# Designing a minibinder against a ketosteroid isomerase-like protein

This site on an Actinomycetes ketosteroid isomerase-like protein posed a problem of mixed chemistry. A helical binder had to cover nonpolar side chains, accommodate acidic and basic neighbours, and fit against loops that in places offered little more than backbone.

Target sequence: MSEATDLQRRMFELIRNHDLDGPRAMYHPDYTYVGPDGTEESGPDAGVRAAETYTTAFPDLDFEVRAGYDCGAGTAVLELIVSGTHQQELAGVPATGRTIRAPYCNVIEVRDGKIYRERDYFDNLHLMNQLGATSLPQGTGA

Starting design, an 80-residue minibinder: MLLSAVRFAIDTILQLLATGTPGEKKENREYAMRMIRNLLRNYRKYRRRKAGSGKITESSRSLKEDAEFLKELLAELEAQ

Structure prediction before any mutation:
């Protein structure tokens, strides 16, 4: 198993455990993050904020590894299933109590023993549909 | 990341405001206003962090435009 694959799996274990200082320490100072819509953000805080958003909205956030690929040159890919229960606001949507379970692909590039690039691939519409945000929720207090 | 999903949330807000039976429209407006307030709170948190960094990206400009739209929409809804 490569250094890139090891770092990648370690990052997700730390996030699952709500340890965001660990991933911050793993990011290269020049780290960039590209989200599912293709937007790019710079600096380790971008990665931490991405993780914090999900761990806050889904306190039971979990990642099931389906496949891992060592692509050489410090590049690794994980195919995951992300799951959780929506218990706090996410993307404007008040807590719904619904569960999510969705395929998710994460790509990293490692430089100097640190995560230098990260890209996330998942379907935002699929996520919003699972939360019921494309139909009117009834009775939600949040 | 999750700020990048704001466009989908805006589409939901607009749909809530445009649809529903007469009885549902009041609930839809209240729900839409909650979503707007949540998105603006999220944007203010983002802006404070970015102000500390000094770096403005293209996605930061797009989010600013969406936030300005949402502020105007909220003001209109509150005036009703």
């Amino acid at each position: 198993m490569s250094e890139a694959t090891d770092l990648q799996r370690r990052m997700f274990e730390l996030i699952r455990n709500h340890d965001l200082d660990g991933p911050r320490a793993m990011y290269h100072p020049d780290y960039t993050y590209v989200g599912p819509d293709g937007t790019e953000e710079s600096g380790p805080d971008a990665g931490v904020r991405a993780a914090e958003t999900y761990t806050t909205a889904f306190p039971d956030l979990d990642f099931e590894v389906r496949a891992g690929y060592d692509c050489g040159a410090g590049t690794a890919v994980l195919e995951l299933i992300v799951s959780g229960t929506h218990q706090q606001e996410l993307a404007g949507v008040p807590a719904t109590g619904r569960t999510i379970r969705a395929p998710y692909c994460n790509v990293i590039e490692v430089r100097d023993g640190k995560i230098y690039r990260e890209r996330d691939y998942f379907d935002n519409l699929h996520l919003m549909n699972q939360l019921g945000a494309t139909s009117l929720p009834q009775g939600t207090g949040a | 990341m999750l700020l990048s999903a704001v466009r989908f949330a805006i589409d939901t807000i607009l749909q809530l405001l445009a649809t529903g039976t007469p009885g549902e429209k009041k609930e839809n407006r209240e729900y839409a206003m909650r979503m707007i307030r949540n998105l603006l709170r999220n944007y203010r948190k983002y802006r404070r962090r970015k102000a500390g960094s000094g770096k403005i990206t293209e996605s930061s400009r797009s989010l600013k435009e969406d936030a300005e739209f949402l502020k105007e929409l909220l003001a209109e809804l509150e005036a009703q």

All structures and outcomes here came from computed predictions, and no affinity was measured. Target residues are always marked as such, and all others belong to the binder.

In the starting model, helix 1 ran from target D37 past target N124 to target A133 and L136. Helix 2 followed the target loop from E89 to P94, and helix 3 touched target T39. Each mutant was compared with the reference, meaning the best design so far, initially the starting design.

## 1. S4F

The S4F mutation was predicted to compromise affinity for the target. S4, early in helix 1, had rested against target D37. Phenylalanine replaced a small hydroxyl with a large nonpolar ring, plausibly a poor neighbour for that carboxylate in this arrangement. The mutant could not be placed reliably, so its contacts were unknown.

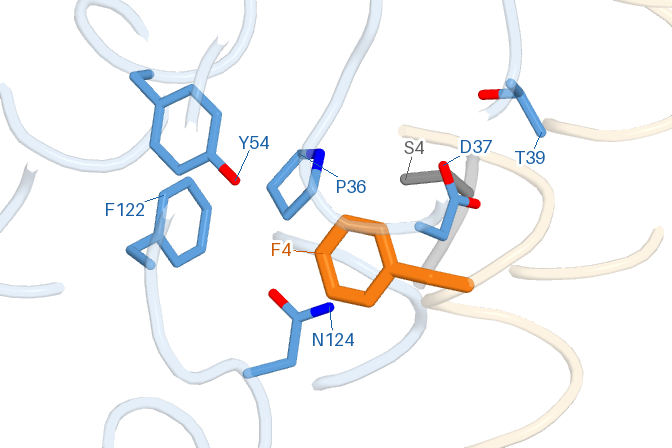
S4F with target P36, D37, T39 and Y54, showing the old side chain in gray, the new one in orange and target residues in blue. These views use one predicted model apiece and draw its polar contacts as dashes; a bond that most other predictions lack is treated as absent in the text.

## 2. S4K

All told, the S4K variant was predicted to bind the target far more weakly. Lysine might have paired with target D37, the serine's neighbour, but no dependable binding mode emerged. A nearby opposite charge was apparently not enough to accommodate the longer side chain, and S4 stayed.

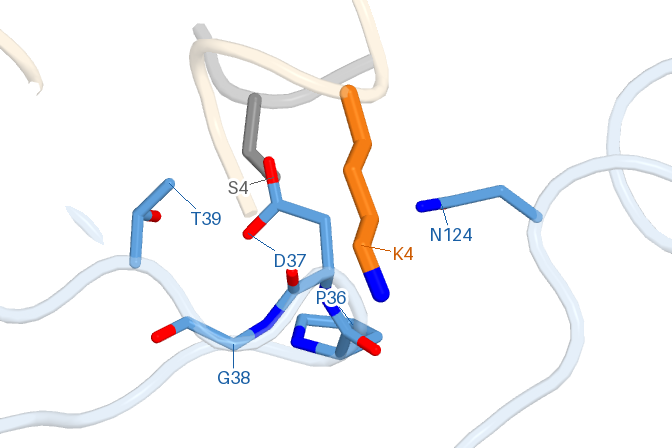
S4K laid onto the reference pose, with target P36, D37, T39 and N124.

## 3. R34W

I'd call R34W a heavy loser for predicted binding. R34, on helix 2, had only grazed target P94. Aromatic rings often stack well on proline, but this mutant had no trustworthy placement. The rigid indole may have been too bulky for the edge of the loop.

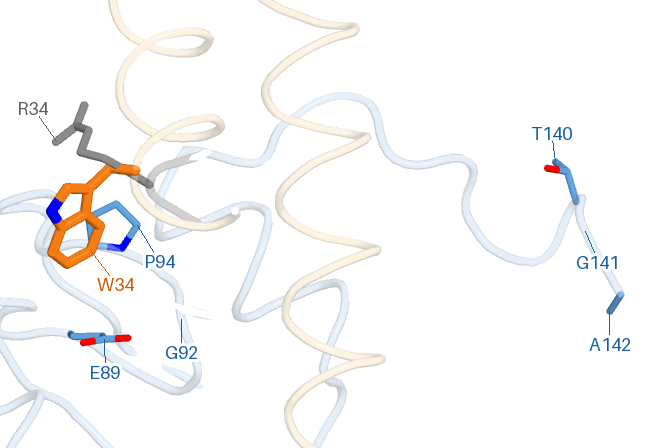
R34W near target E89, G92 and P94.

## 4. L39Y

The L39Y mutation sharply reduced predicted affinity. L39, on helix 2, had lain against target A91 and G92, whose tiny side chains let a helix approach closely. Tyrosine's longer, polar-tipped ring probably interfered with that approach, although the resulting complex was too uncertain to show it.

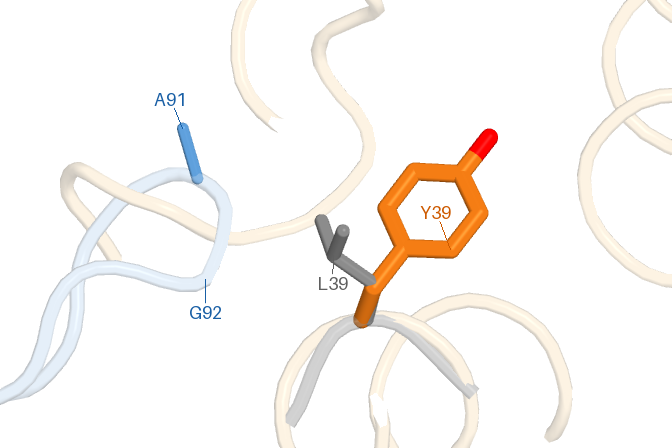
L39Y superimposed on the reference pose beside target A91 and G92.

## 5. M35F

Overall, the M35F variant was expected to bind much more weakly. M35, one turn from L39, had covered target G92. Methionine can bend to follow exposed backbone, whereas phenylalanine imposes a rigid shape. Lost flexibility was a reasonable explanation, but the mutant gave no reliable geometry to check it against.

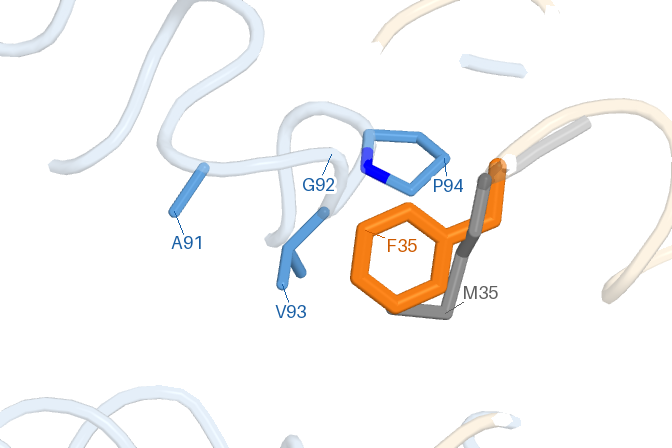
M35F laid onto the reference pose, with target A91, G92, V93 and P94.

## 6. L39W

I'd count L39W as a large loss for modelled binding. Leucine's fit against target A91 and G92 gave way to an unresolved interface. Tryptophan fared as tyrosine had, which pointed to aromatic bulk as the likely problem, more than tyrosine's hydroxyl.

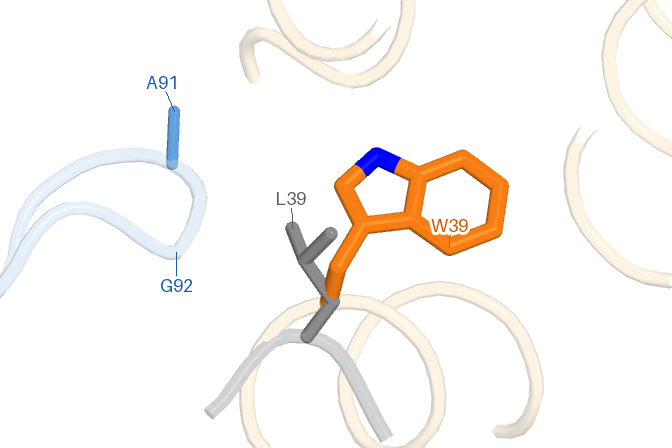
L39W beside target A91 and G92.

## 7. R34S

The R34S mutation lowered predicted affinity, though less severely than R34W. Arginine had made only glancing contact with target P94, and the serine mutant could not be positioned with confidence. Serine's short reach or weaker helix preference may have mattered. The starting design remained the reference.

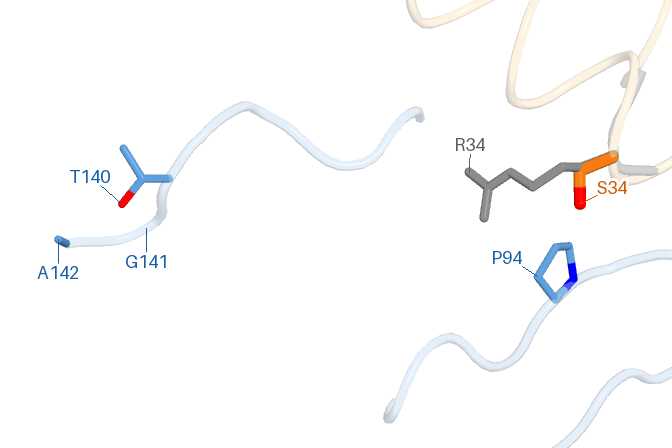
R34S with target P94, T140, G141 and A142.

## 8. A9G

All told, the A9G variant was predicted to bind the target far more strongly. A9, on helix 1, had brushed target A91 and M128, and glycine kept only the light touch on target A91. The binder shifted: M1 gained a backbone hydrogen bond to target R49, and L2 left target Y54 while gaining target Y33 and A50. S59 lost target T39, and the binder's own R49 stopped pressing against target R49.

Glycine usually costs helix stability, but removing a methyl group here may have let the binder settle differently and eased a meeting of positive charges. This mutant became the reference.

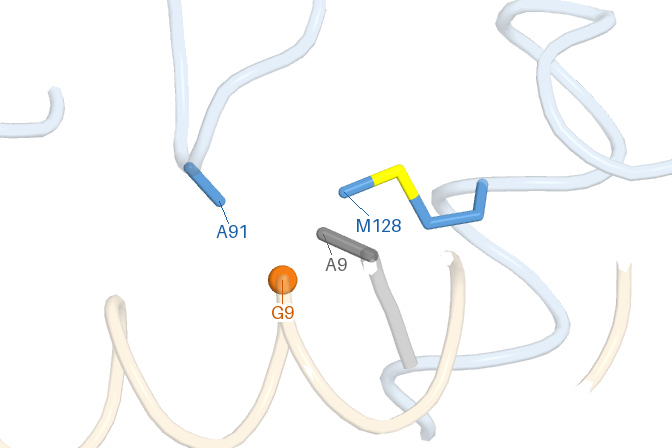
A9G with target A91 and M128.

## 9. A5I

I'd call A5I a loser for predicted binding. A5, on helix 1, had scarcely reached target T53 and A91, while isoleucine made fuller contact with both and added target Y54. However, M1 lost its hydrogen bond to target R49, and Y31 lost target A133. The local gain seemed to come at the expense of the wider fit, and alanine was kept.

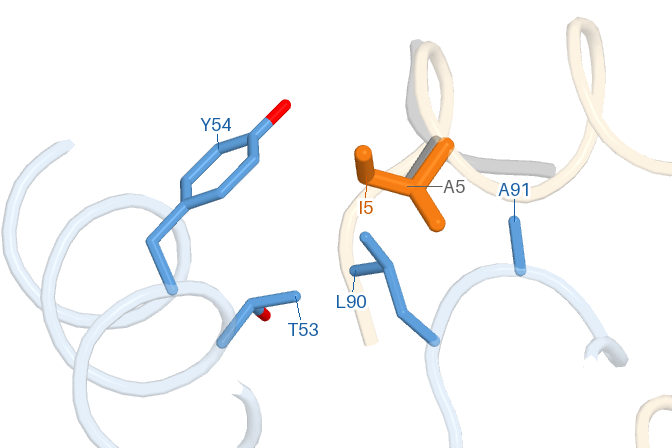
A5I among target T53, Y54, L90 and A91.

## 10. N38V

The N38V mutation severely compromised computed affinity. N38, on helix 2, had sat against target G92 and hydrogen-bonded to its backbone. Valine's side chain cannot make that bond, and no credible complex emerged. This exposed stretch of backbone probably needed a polar partner.

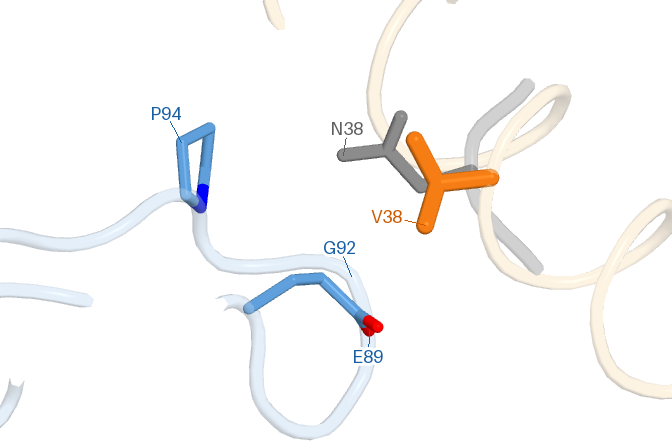
N38V with target E89, G92 and P94.

## 11. A5M, F8Y and L39K

Taken together, A5M, F8Y and L39K gave a variant predicted to bind far more weakly. In the reference, A5 had skimmed target T53 and A91, F8 had met target N124, L127 and M128, and L39 had covered target A91 and G92. The mutant's placement was unreliable. Adding a hydroxyl and a charge at largely nonpolar contacts could have been costly, as could bulk at position 5, but no single change could be blamed.

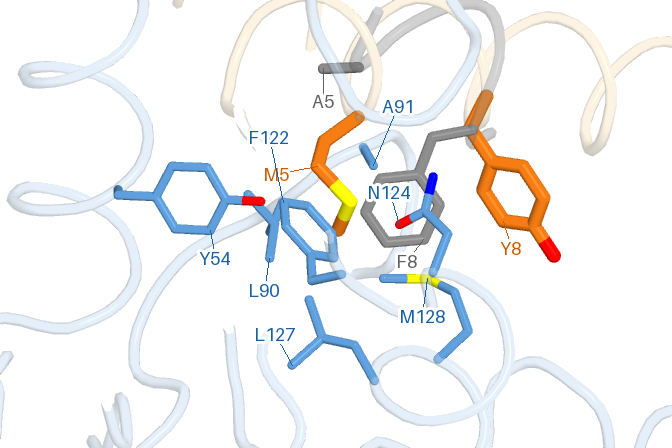
F8Y and A5M with target Y54, L90, A91, N124, L127 and M128.

## 12. S59R

I'd rate S59R a major loss for predicted binding. S59, on helix 3, had touched target E41, and arginine kept that contact without forming a salt bridge. F8 gained target L125, while M1 lost its hydrogen bond to target R49. The longer side chain may have nudged the binder out of position, though these differences hardly explained so large a drop.

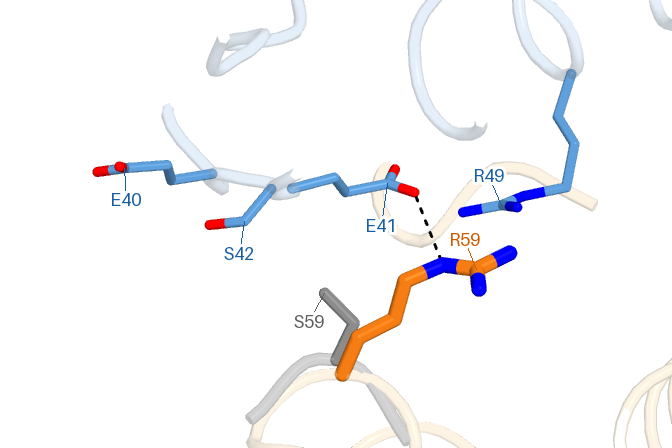
S59R near target E40, E41, S42 and R49.

## 13. L16V

The L16V mutation was predicted to cut affinity steeply. L16, on helix 1, had leaned on target L136, whereas valine only just reached target A133. Y31 also lost target A133, and a new hydrogen bond from S59 to the backbone of target E40 did not compensate. Valine, shorter and less suited to a helix, probably supported this end of the interface poorly.

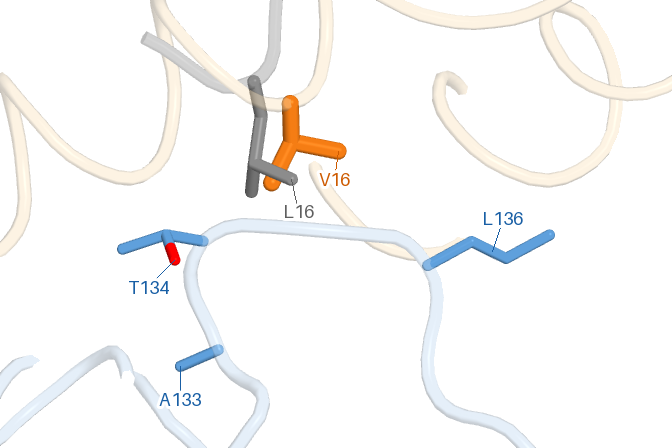
L16V with target A133, T134 and L136.

## 14. L2S, S4F and F8M

All told, the variant with L2S, S4F and F8M was predicted to bind about as well as the reference. Serine at position 2 kept target R49 but gave up target Y33 and A50. F4 took up both, along with target G35, P36 and Y54, where S4 had made only faint contacts. M8 kept target N124 and M128 and exchanged target L127 for target Y54, A91 and F122. Elsewhere, R7 gained target D37 and L16 gained target T134.

S4F had hurt on its own in the starting design, so its ring may have been tolerated here because it could use space vacated by L2. The A9G design remained the reference.

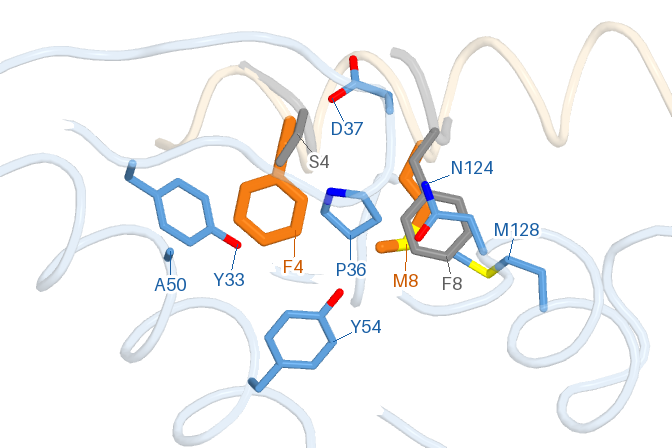
F8M and S4F with target Y33, P36, A50, Y54, N124 and M128.

## 15. S4E

I'd call S4E a loser by a wide margin for predicted binding. S4 had sat just within reach of several target residues, including the acidic D37 and E41. Glutamate would have added both length and negative charge there. Repulsion was a likely cause, although the mutant yielded no dependable structure of the complex.

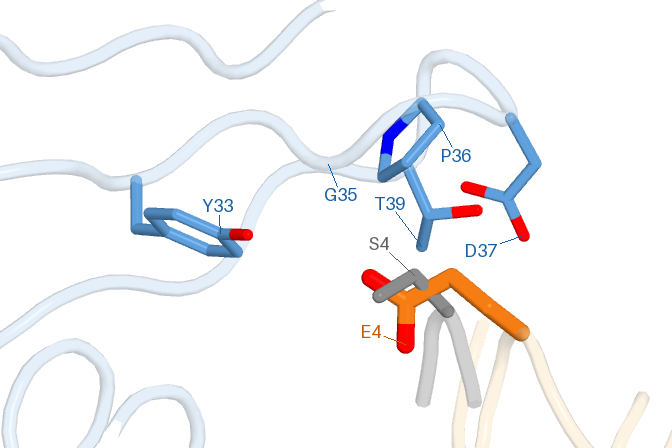
S4E near target Y33, G35, P36, D37 and T39.

## 16. F8M

The F8M mutation boosted predicted affinity for the target. Methionine kept the phenylalanine's contacts with target N124, L127 and M128 and extended them to target Y54, L90 and A91. L16 also gained target T134, and R41 formed a salt bridge with target E89. A flexible chain apparently followed this mostly nonpolar surface better than a flat ring.

F8M joined A9G in the reference. Its gain alone suggested that L2S and S4F had together cancelled its benefit in mutant 14.

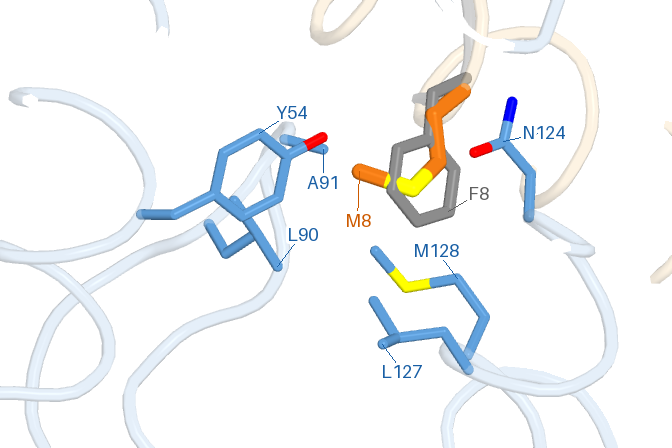
F8M among target Y54, L90, A91, N124, L127 and M128.

## 17. M1Q

Overall, the M1Q variant was expected to bind far more weakly. M1, in the N-terminal loop, had made a backbone hydrogen bond to target R49, which glutamine merely brushed. Both residues have the same backbone, so methionine may have helped indirectly by positioning the terminus. The contacts left the size of the loss unexplained.

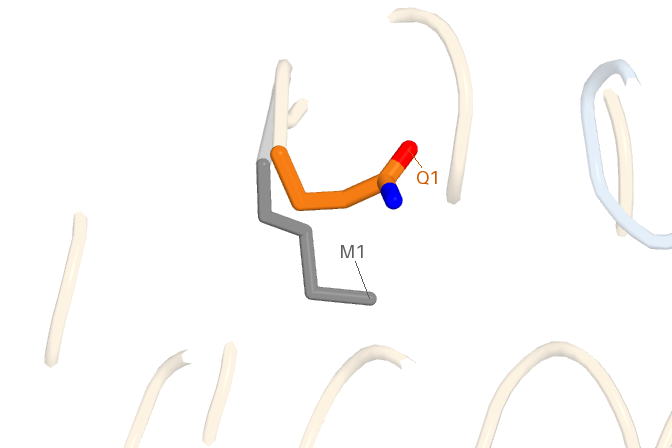
M1Q, with no target residue close enough to be drawn.

## 18. G9Y, L16I and M35T

I'd judge G9Y, L16I and M35T together a severe loss for modelled binding. G9 had lain near target A91, L16 against target A133, T134 and L136, and M35 against target G92 and V93. The mutant adopted a different pose, with Y9 on target L14, I16 on target A25 and M26, and T35 grazing target D19. Crowding by tyrosine would fit the earlier preference for glycine over alanine, but the three changes were not separated. None was kept.

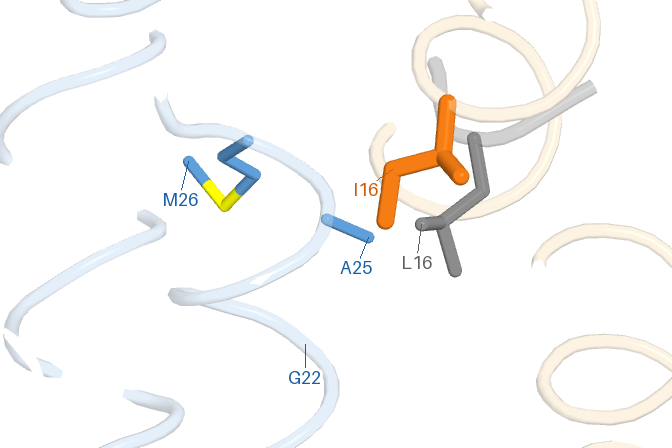
L16I with target G22, A25 and M26, the reference binder laid onto the mutant's pose.

## 19. Q15Y, R34I and S60D

The Q15Y, R34I and S60D mutations together raised predicted affinity. Y15, on helix 1, kept the glutamine's contact with target T134, and I34 lay against target P94, as arginine had in the reference. Position 60, on helix 3, had no consistent target contact before or after. R7 lost target T39, M8 lost target A91, and the salt bridge from R41 to target E89 disappeared.

Tyrosine and isoleucine may have offered better nonpolar surfaces to the same partners, but the contacts did not clearly explain the gain or single out a change. All three were carried forward.

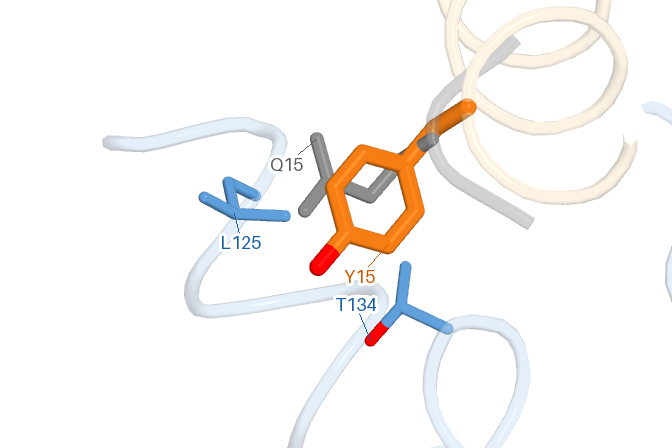
Q15Y with target L125 and T134.

## The final design

Mutant 19 was the best overall, differing from the start by F8M, A9G, Q15Y, R34I and S60D. Its predicted binding was far better than the starting design's, and its interface was modelled with confidence.

Final sequence: MLLSAVRMGIDTILYLLATGTPGEKKENREYAMIMIRNLLRNYRKYRRRKAGSGKITESDRSLKEDAEFLKELLAELEAQ

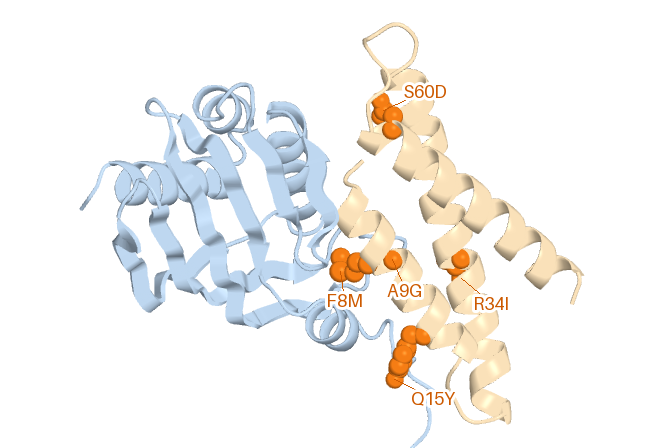
The whole final complex, with the target in pale blue, the binder in pale orange and the side chains that differ from the start as orange spheres.

## What this target wanted from a binder

On helix 1, the predictions favored a flexible nonpolar side chain beside a minimal one: methionine at position 8, against target L90, N124, L127 and M128, and glycine at position 9. These were the two individually demonstrated gains. Small residues were preferred at positions 4 and 5, and leucine over valine at position 16, beside the target loop from A133 to L136. At the N-terminus, M1 held a backbone hydrogen bond to target R49, while L2 covered target Y33 and A50.

Along the target loop from E89 to P94, the predictions favored nonaromatic, nonpolar side chains at positions 35 and 39, with N38 bonding to the backbone of target G92. I34 and Y15 had support only as part of a group with D60. On helix 3, the small S59 hydrogen-bonded to target E41. N42 and E27 added hydrogen bonds to target E89 and Q138, respectively, but were never varied.

The predictions disfavored aromatic bulk at positions 34, 35 and 39, either charge at position 4, arginine at position 59, glutamine at position 1 and valine at position 38. Neither extra local contact nor a nearby opposite charge ensured better predicted binding, so each change had to be judged by how the whole binder sat afterwards.